Scientist: What is the target?

Colleague: It is an HTH cro/C1-type domain-containing protein from Roseobacteraceae, and our sequence may cover just one domain.

Scientist: The target sequence is: MIDWERRRRNIKILCAAHDVNPTQVALEMDMSPNTLTKFLNSKTPRGVNQRTLALILEYFNLADEADLDTDNPLSDPKIALRRIIDNLSPEDAIILNRELQNRFTQE

The starting antibody Fv is: VH: QVQLVQSGAEVRKPGASVKVSCKASGDNFLYQRFSWVRQAPGQGLEWMGGIIPIFGFRNYAQAFQGRVTITANESTSTAYMELSSLRSEDTAIYYCARTMPYGPSAAYWGAGTLVTVSS VL: DIQMTQSPSTLSASIGDRVTITCRASEGVSDYLAWYQQKPGKAPKLLIYKASKRASGAPSRFSGSGSGTDFTLTISSLQPDDFATYYCQQLYHSPKTFGGGTKLEIK

Here is the predicted structure of the unmutated complex.
């Protein structure tokens, strides 16, 4: 059973971390601000449709909806590490990979 | 609310070193990306280098690679930039900046630290 | 190093004008391009990331476009608060170079 209250909480946490409000998120993703704000302020166990959820995931660069089921999206190591790697430029990824390999090539 | 609090203004003589601190508020310090950018009086912005603490990943602009050291202390949530062999041309405001949690761009900036190098 | 050529270096405009500032990279940087606004005595403020995405706190009149080597920042209707210096930054190659800046002045 999906815990939509946890997902609402986590989306609010992500909004605060990005220093945005739900209206800004909706406008940037070309969705109705009412749809997002009604979902986030809802007290019902019901979720949001898949199209709206996909836009929310895209805005926050989350891999899938399961990332919203975490206890804290800001400190979840899998989410945090994936975010860092996904945001590296190709050159930065090459440099990081080389640095990590060098740590294993001691003499 | 994200804040980056930088250490106070510094005056140094040529040949000395300076270490500027940048204390980050909030959690997740290890998973952030920090950059150091300087601006000489009346000039543009110059990227110096950056760090990703969880990986110990550091990169430096070639112009500074022999003189700059960027470090981080997780227990105090503080990033540092040390510039050695100072010259008068190093007189500038030194900014620390933190990337967005979900992007490479510098979304949060410290107020800057003026470093003056004069004899 | 990637050279970021920003033009014009100074631009005079009136409130209400549509303003365009350009940035050209000496090599391709994909969409790893940011735009910043800086007012005298203050730190830079992020406006645009990933070439075209508006940062938190950036008014909707700011838009970015471009990919590869040619990038544009557009202000659709200039407001009094927009008179500042604007910088682009590429984030693809180290060093993560900035453009030389565009000072936007009141006509």
């Amino acid at each position: 059973m999906i815990d939509w209250e946890r997902r609402r909480r986590n989306i609010k946490i992500l909004c605060a971390a990005h220093d945005v409000n739900p209206t800004q998120v909706a406008l940037e993703m070309d969705m109705s601000p009412n749809t997002l704000t009604k979902f986030l302020n809802s007290k019902t166990p019901r979720g949001v449709n898949q199209r709206t959820l996909a836009l929310i995931l895209e805005y926050f660069n989350l891999a899938d909806e399961a990332d919203l089921d975490t206890d804290n999206p800001l400190s979840d190591p899998k989410i945090a590490l994936r975010r860092i790697i996904d945001n590296l430029s190709p050159e930065d990824a090459i440099i990081l990979n080389r640095e990590l390999q060098n740590r294993f090539t001691q003499e | 609310q994200v804040q980056l609090v930088q250490s106070g203004a510094e005056v140094r003589k040529p040949g000395a070193s300076v270490k500027v601190s940048c204390k980050a508020s909030g959690d997740n310090f290890l998973y952030q990306r920090f950059s150091w950018v300087r601006q000489a009086p009346g000039q543009g912005l110059e990227w110096m280098g950056g760090i990703i603490p969880i990986f110990g990943f550091r990169n430096y602009a070639q112009a500074f690679q022999g003189r700059v050291t960027i470090t981080a202390n997780e227990s105090t949530s503080t990033a540092y930039m040390e510039l050695s062999s100072l010259r008068s041309e190093d007189t500038a405001i030194y900014y620390c900046a933190r990337t967005m949690p979900y992007g490479p761009s510098a979304a949060y900036w410290g107020a800057g630290t003026l470093v003056t190098v004069s004899s | 190093d990637i050279q970021m050529t920003q033009s014009p270096s100074t631009l005079s405009a009136s409130i209400g004008d549509r303003v365009t500032i350009t940035c050209r990279a000496s090599e391709g940087v994909s969409d790893y391009l940011a735009w910043y606004q800086q007012k005298p005595g203050k730190a830079p403020k992020l406006l645009i990331y990933k070439a075209s995405k508006r940062a938190s706190g950036a008014p909707s009149r700011f838009s970015g476009s471009g990919s590869g080597t040619d990038f544009t920042l557009t202000i659709s209707s200039l407001q009094p608060d927009d008179f500042a210096t604007y910088y682009c930054q590429q984030l693809y190659h180290s060093p993560k170079t900035f453009g030389g800046g565009t000072k936007l002045e009141i006509k």

Where does it sit?

Colleague: On a mostly helical site, with a hydrophobic patch around L81, I84 and L96, the acidic E91 and D92 beside it, and an edge near H18 and D19. All structures and binding effects here come from computation, not from experiment. Binder residues carry H: for heavy or L: for light, target residues have no prefix, and numbering runs sequentially along each chain.

Scientist: What does the first step, H:P104I in CDR-H3, do?

Colleague: It is predicted to weaken binding. Isoleucine rests against N87, which proline only grazes, but L:S56 loses its hydrogen bond to the D19 backbone. The added nonpolar contact with a polar residue may offer little in return. The start remains the running best.

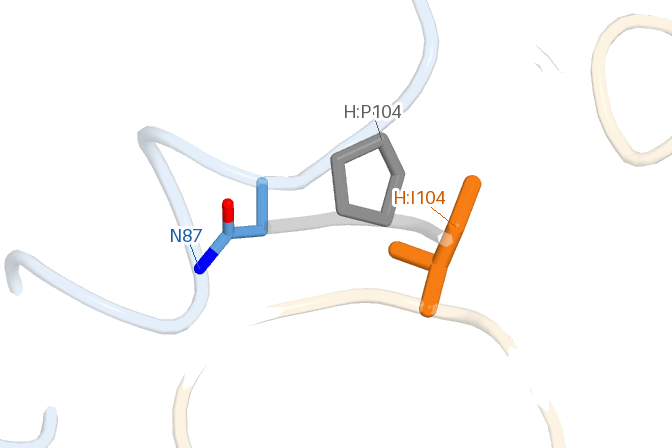
H:P104I beside N87, with the old side chain gray, the new one orange and target residues blue. These views use one predicted model apiece and draw its polar contacts as dashes; the text counts only contacts that most of the models share.

Scientist: And H:Y31M in CDR-H1?

Colleague: Predicted binding is sharply reduced, so we keep tyrosine. Its ring lies across A80, L81 and I84. Methionine cannot be placed reliably, so its contacts are unknown, but a flexible chain may be a poor substitute for a broad ring on this patch.

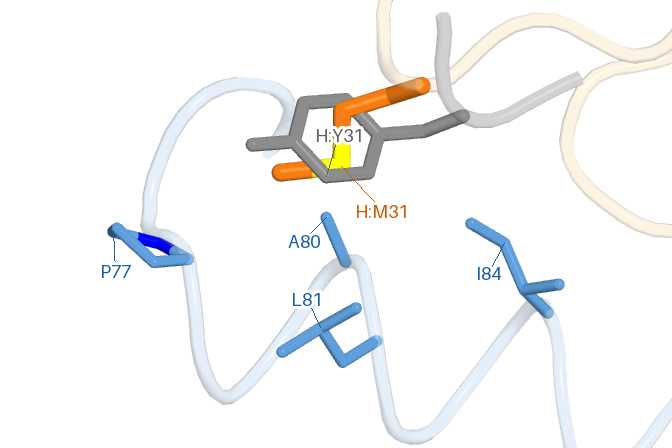
H:Y31M with target residues P77, A80, L81 and I84.

Scientist: How about H:P101Y in CDR-H3?

Colleague: That swap is predicted to stabilize the complex, and it becomes the running best. Proline only brushes A17, R83 and N87. Tyrosine settles against H18, L74 and R83, and its backbone hydrogen-bonds to R83. It seems to fill underused space, outweighing a lost contact between H:F55 and L81.

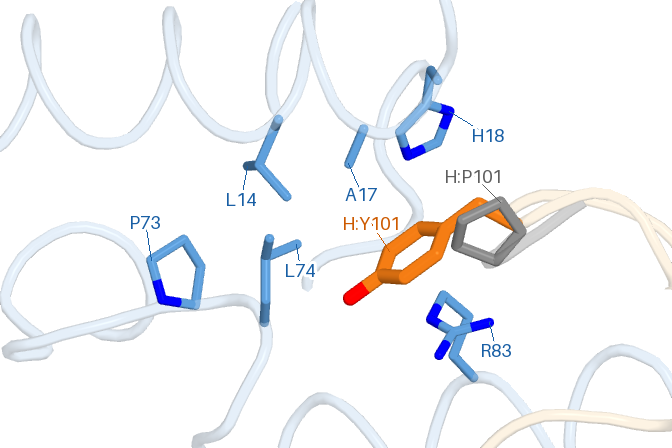
H:P101Y among L14, A17, H18, P73, L74 and R83.

Scientist: What if H:P104I is made on this new background?

Colleague: Predicted binding is essentially unchanged. Isoleucine again meets N87, and H:F55 regains L81. The earlier penalty does not recur, suggesting that it depends on the surrounding loop, but neither background shows a benefit. Proline stays.

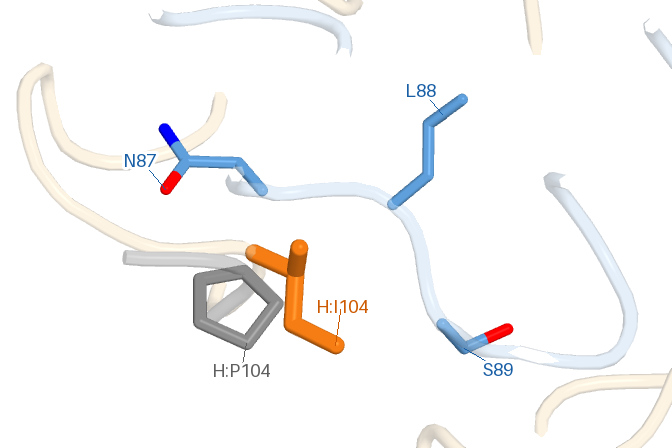
H:P104I near N87, L88 and S89.

Scientist: What happens with H:R33F in CDR-H1?

Colleague: The modelled interface holds about level. Arginine's salt bridge with D92 gives way to phenylalanine's contacts with I84 and L88. The position borders both charged and hydrophobic surface, so one interaction plausibly pays for the other. We retain arginine.

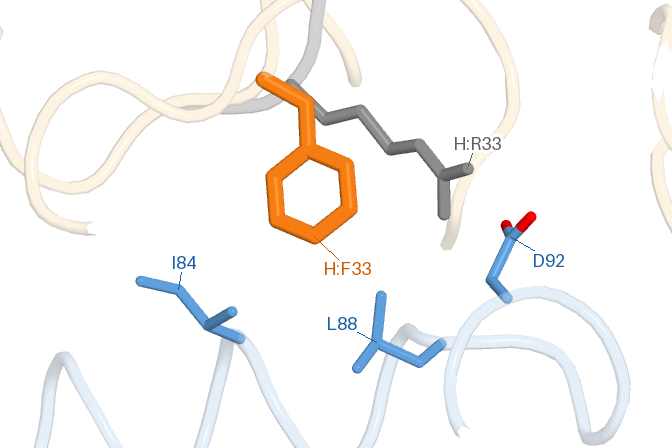
H:R33F with I84, L88 and D92.

Scientist: And L:H93K, in CDR-L3?

Colleague: There is no real change in predicted binding. Histidine hydrogen-bonds to E91, whereas lysine simply lies against it, forming no salt bridge despite the opposite charges. H:F55 picks up L81, but the swap is not carried forward.

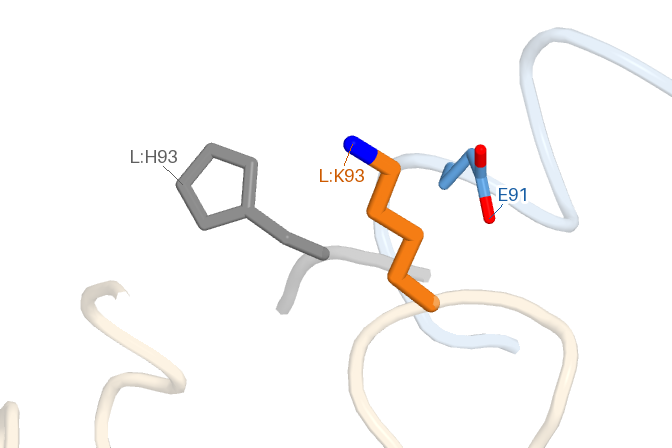
L:H93K next to E91.

Scientist: Where does H:G103K in CDR-H3 take us?

Colleague: The modelled interface deteriorates. Glycine scarcely reaches N87, while lysine contacts H18 and hydrogen-bonds to its backbone. Nearby, H:Y101 gains A80 but cedes L74 to H:Y102, and H:F55 gains L81. Those gains do not explain the decline; perhaps the loop needs glycine's flexibility to seat its tyrosines. Glycine stays.

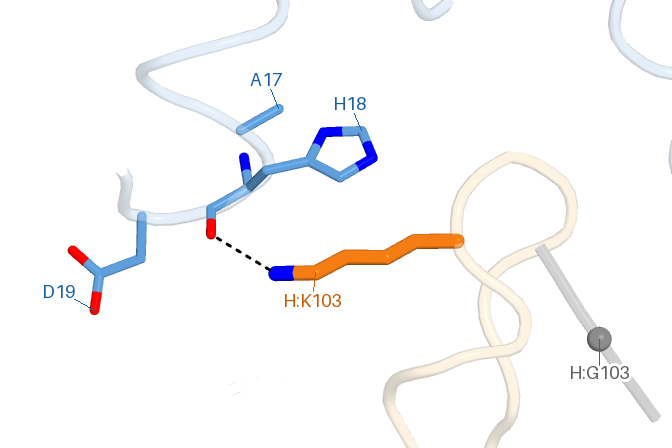
H:G103K near A17, H18 and D19, with the old binder laid onto the new pose.

Scientist: What about L:S94L in CDR-L3?

Colleague: Predicted binding stays about the same. The hydrogen bond to E91 survives, since it comes from the binder's backbone. Leucine adds contact with I95, and H:F55 again reaches L81, without a clear payoff. We keep serine.

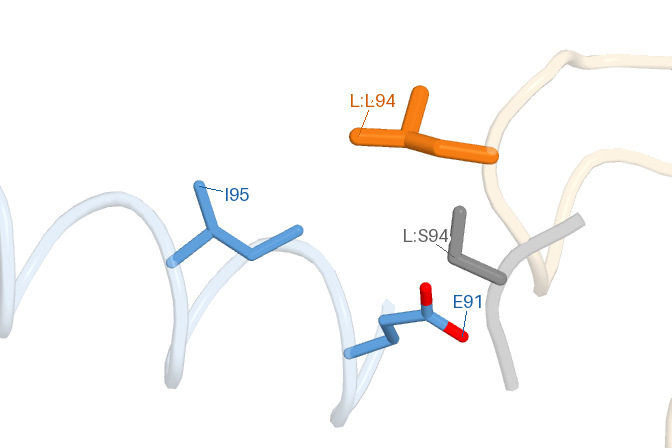
L:S94L with E91 and I95.

Scientist: How does H:Q32Y in CDR-H1 fare?

Colleague: It is predicted to strengthen binding, and joins H:P101Y in the running best. Glutamine hardly meets R83, whereas tyrosine lies against it, and an aromatic face suits arginine's long, flat-tipped side chain. The H:Y31 backbone also gains a hydrogen bond to R83, and H:F55 contacts L81 and I85, so the benefit may be spread across neighboring loops.

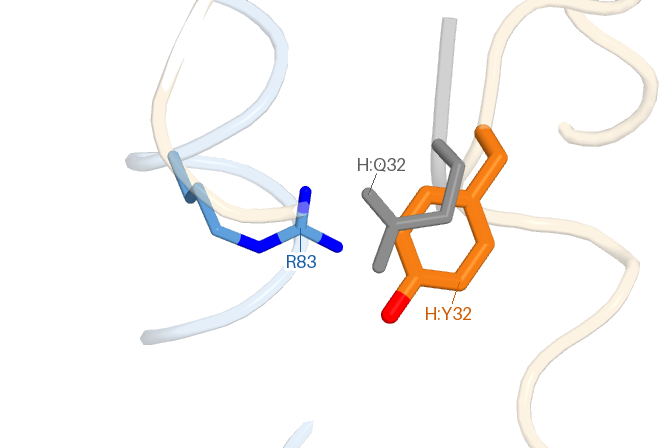
H:Q32Y beside R83.

Scientist: What does H:Y102N do in CDR-H3?

Colleague: This one is predicted to destabilize the complex. Tyrosine here covers A17, H18 and D19 and hydrogen-bonds to D19. The shorter asparagine gives all that up and bonds to N87 instead. H:N28 gains contact with L74 and L:S56 bonds to the D19 backbone, apparently without making up the loss. Tyrosine stays.

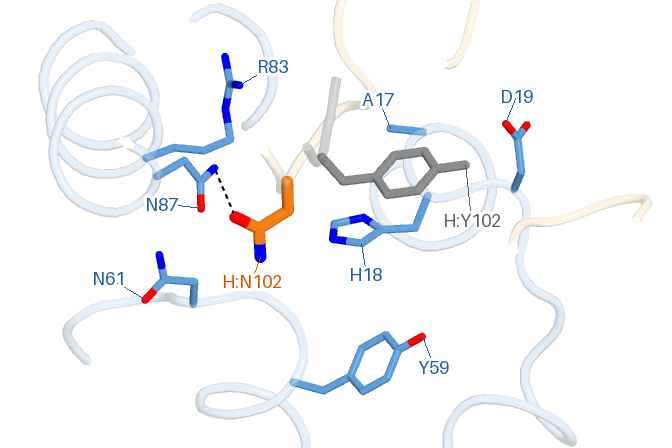
H:Y102N with A17, H18, D19, Y59, N61, R83 and N87.

Scientist: And L:H93S?

Colleague: The modelled interface neither improves nor deteriorates appreciably. Serine still touches E91 but lacks histidine's hydrogen bond. Together with the lysine result, that suggests the bond contributes little. The running best keeps histidine.

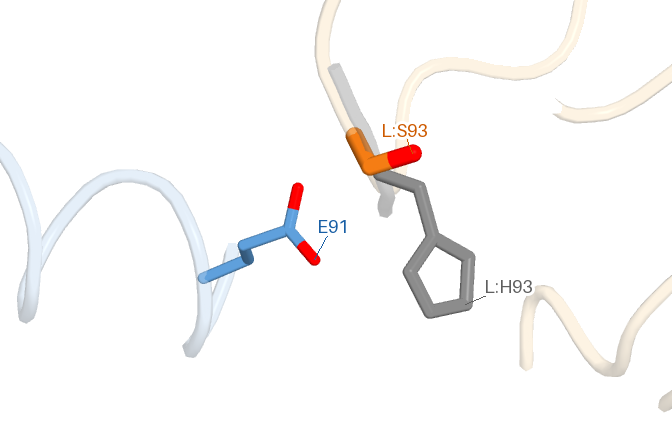
L:H93S next to E91.

Scientist: What comes of H:I54W in CDR-H2?

Colleague: Predicted binding is reduced, so isoleucine remains. Both side chains contact L81, but with tryptophan present, the adjacent H:F55 loses I85. The bulkier ring finds no new partner and may nudge its neighbor out of place.

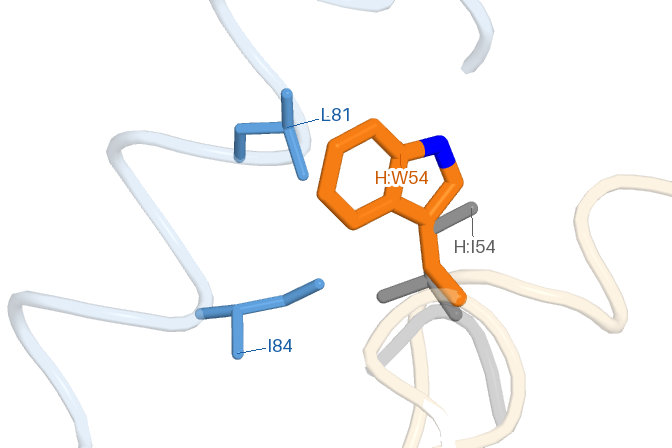
H:I54W with L81 and I84.

Scientist: What about H:Y102R?

Colleague: It is predicted to weaken binding and is set aside. Arginine leaves A17, H18 and D19, despite the negative charge on D19, to contact N61 and hydrogen-bond to the Y59 backbone. The H:G103 backbone gains a bond to N87, while L:Y32 loses its bond to the L88 backbone. As with asparagine, the new partners seem a poor trade.

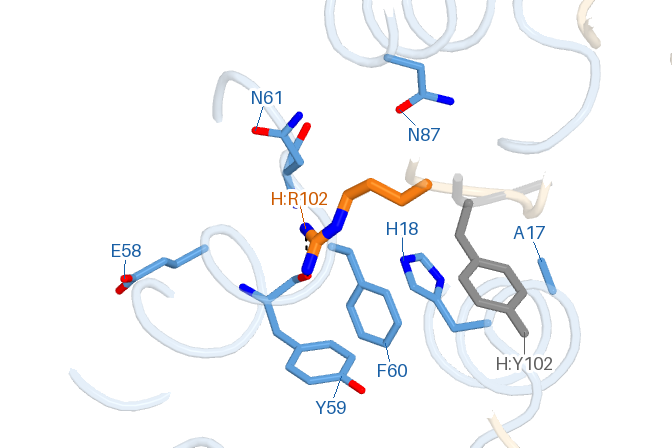
H:Y102R with A17, H18, E58, Y59, F60, N61 and N87.

Scientist: And H:Y101L?

Colleague: The modelled interface deteriorates markedly, and tyrosine is retained. Leucine still touches A17, L74 and R83, but loses H18 and the backbone hydrogen bond to R83. The H:Y31 bond to R83, the H:Y102 bond to D19 and the H:F55 contact with I85 go too, though H:F57 gains D92 and H:Y102 gains R83. Since tyrosine also outperforms proline, I infer that its large ring helps organize the surrounding interface.

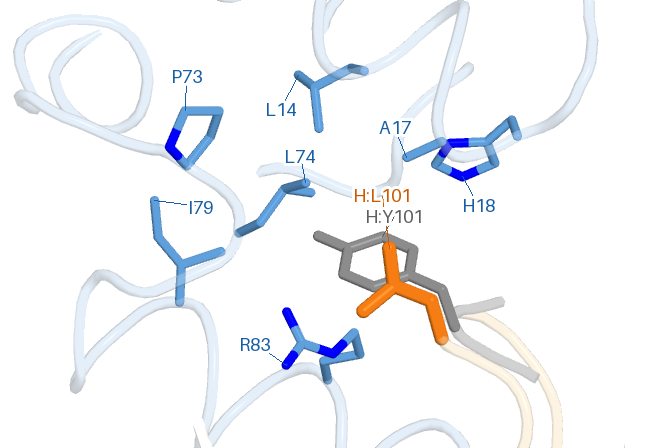
H:Y101L among L14, A17, H18, P73, L74, I79 and R83.

Scientist: How does H:Y102F compare with the running best?

Colleague: Predicted binding is reduced. Phenylalanine keeps H18 but shifts from A17 and D19 toward F60 and N61, while the H:G103 backbone bonds to N87. Only the hydroxyl is missing, and every replacement here loses the D19 hydrogen bond, so that bond probably holds the ring in place. We stay with tyrosine.

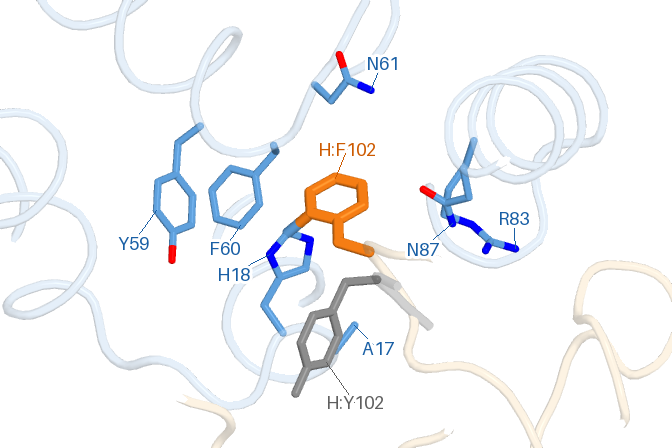
H:Y102F with A17, H18, Y59, F60, N61, R83 and N87.

Scientist: What does the same swap do in CDR-L3, as L:Y92F?

Colleague: It leaves predicted binding practically unchanged. Phenylalanine preserves the P90 contact and the backbone hydrogen bond to S89, though it no longer rests against S89, and H:F57 gains D92. This hydroxyl looks dispensable, but with no gain the swap is not adopted.

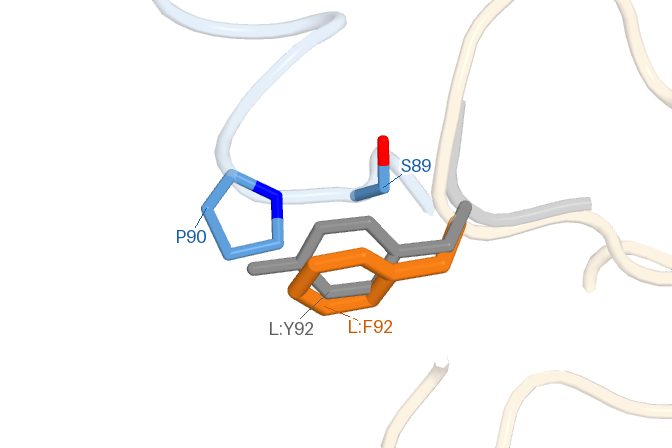
L:Y92F beside S89 and P90.

Scientist: And H:Y31K?

Colleague: It is predicted to destabilize the complex severely, so tyrosine stays. Lysine keeps A80 and the backbone bond to R83, and adds a bond to the S75 backbone, but abandons L81. H:N28 also loses S75, and H:Y102 loses its hold on D19. With methionine faring badly too, the likely need is a broad ring over the hydrophobic patch.

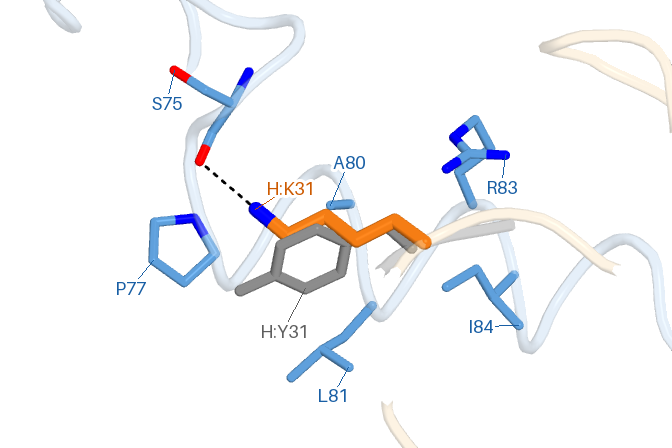
H:Y31K with S75, P77, A80, L81, R83 and I84.

Scientist: What about H:Y32W?

Colleague: The modelled interface deteriorates, and we keep tyrosine. Tryptophan still lies against R83, but H:Y101 loses its backbone bond to that arginine, H:I54 loses L81 and H:F55 loses I85. New bonds from the H:G103 backbone to N87 and from L:S56 to the D19 backbone apparently do not compensate. Tyrosine seems large enough to engage R83 better than glutamine, without tryptophan's disturbance of the neighbors.

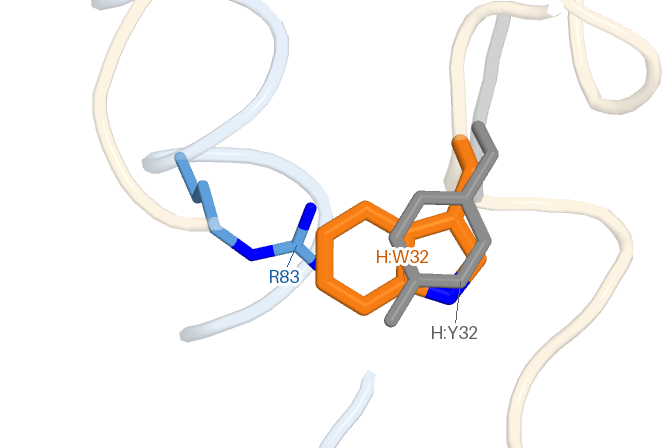
H:Y32W beside R83.

Scientist: Which design comes out best overall?

Colleague: The one carrying H:Q32Y/H:P101Y. Its predicted binding is greatly improved over the start, although the modelled interface is only moderately certain.

Its sequence is: VH: QVQLVQSGAEVRKPGASVKVSCKASGDNFLYYRFSWVRQAPGQGLEWMGGIIPIFGFRNYAQAFQGRVTITANESTSTAYMELSSLRSEDTAIYYCARTMYYGPSAAYWGAGTLVTVSS VL: DIQMTQSPSTLSASIGDRVTITCRASEGVSDYLAWYQQKPGKAPKLLIYKASKRASGAPSRFSGSGSGTDFTLTISSLQPDDFATYYCQQLYHSPKTFGGGTKLEIK

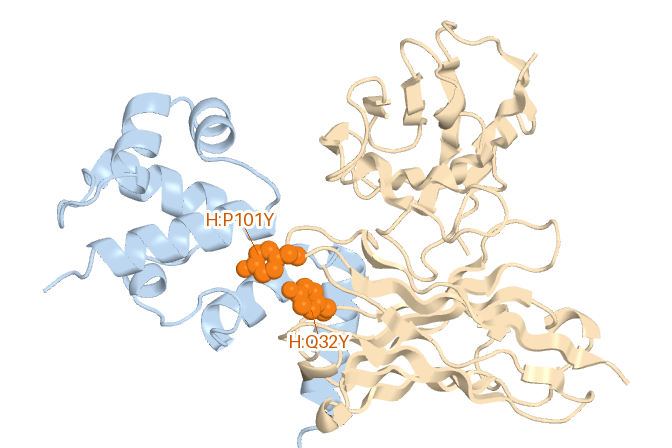
The whole final complex, with the target pale blue, the binder pale orange and side chains that differ from the start as orange spheres.

Scientist: So what does this target want from a binder?

Colleague: The predictions favor a cluster of heavy-chain tyrosines. H:Y32 and H:Y101 lie against R83, which also hydrogen-bonds to the backbones of H:Y31 and H:Y101. H:Y31 covers A80 and L81, H:Y101 extends to A17, H18 and L74, and H:Y102 appears to need its hydroxyl for D19. H:I52, H:I54, H:F55 and H:F57 supply nonpolar side chains for the patch from L81 to L96, although only H:I54 is varied here.

The side around E91 and D92 is more tolerant: the swaps at H:R33, L:Y92, L:H93 and L:S94 make little predicted difference. The predictions argue against nonaromatic replacements for H:Y31 or H:Y101, tryptophan at H:Y32 or H:I54, lysine at H:G103, and anything that pulls H:Y102 away from D19. They favor new contacts that leave the neighboring ones around R83 and D19 in place.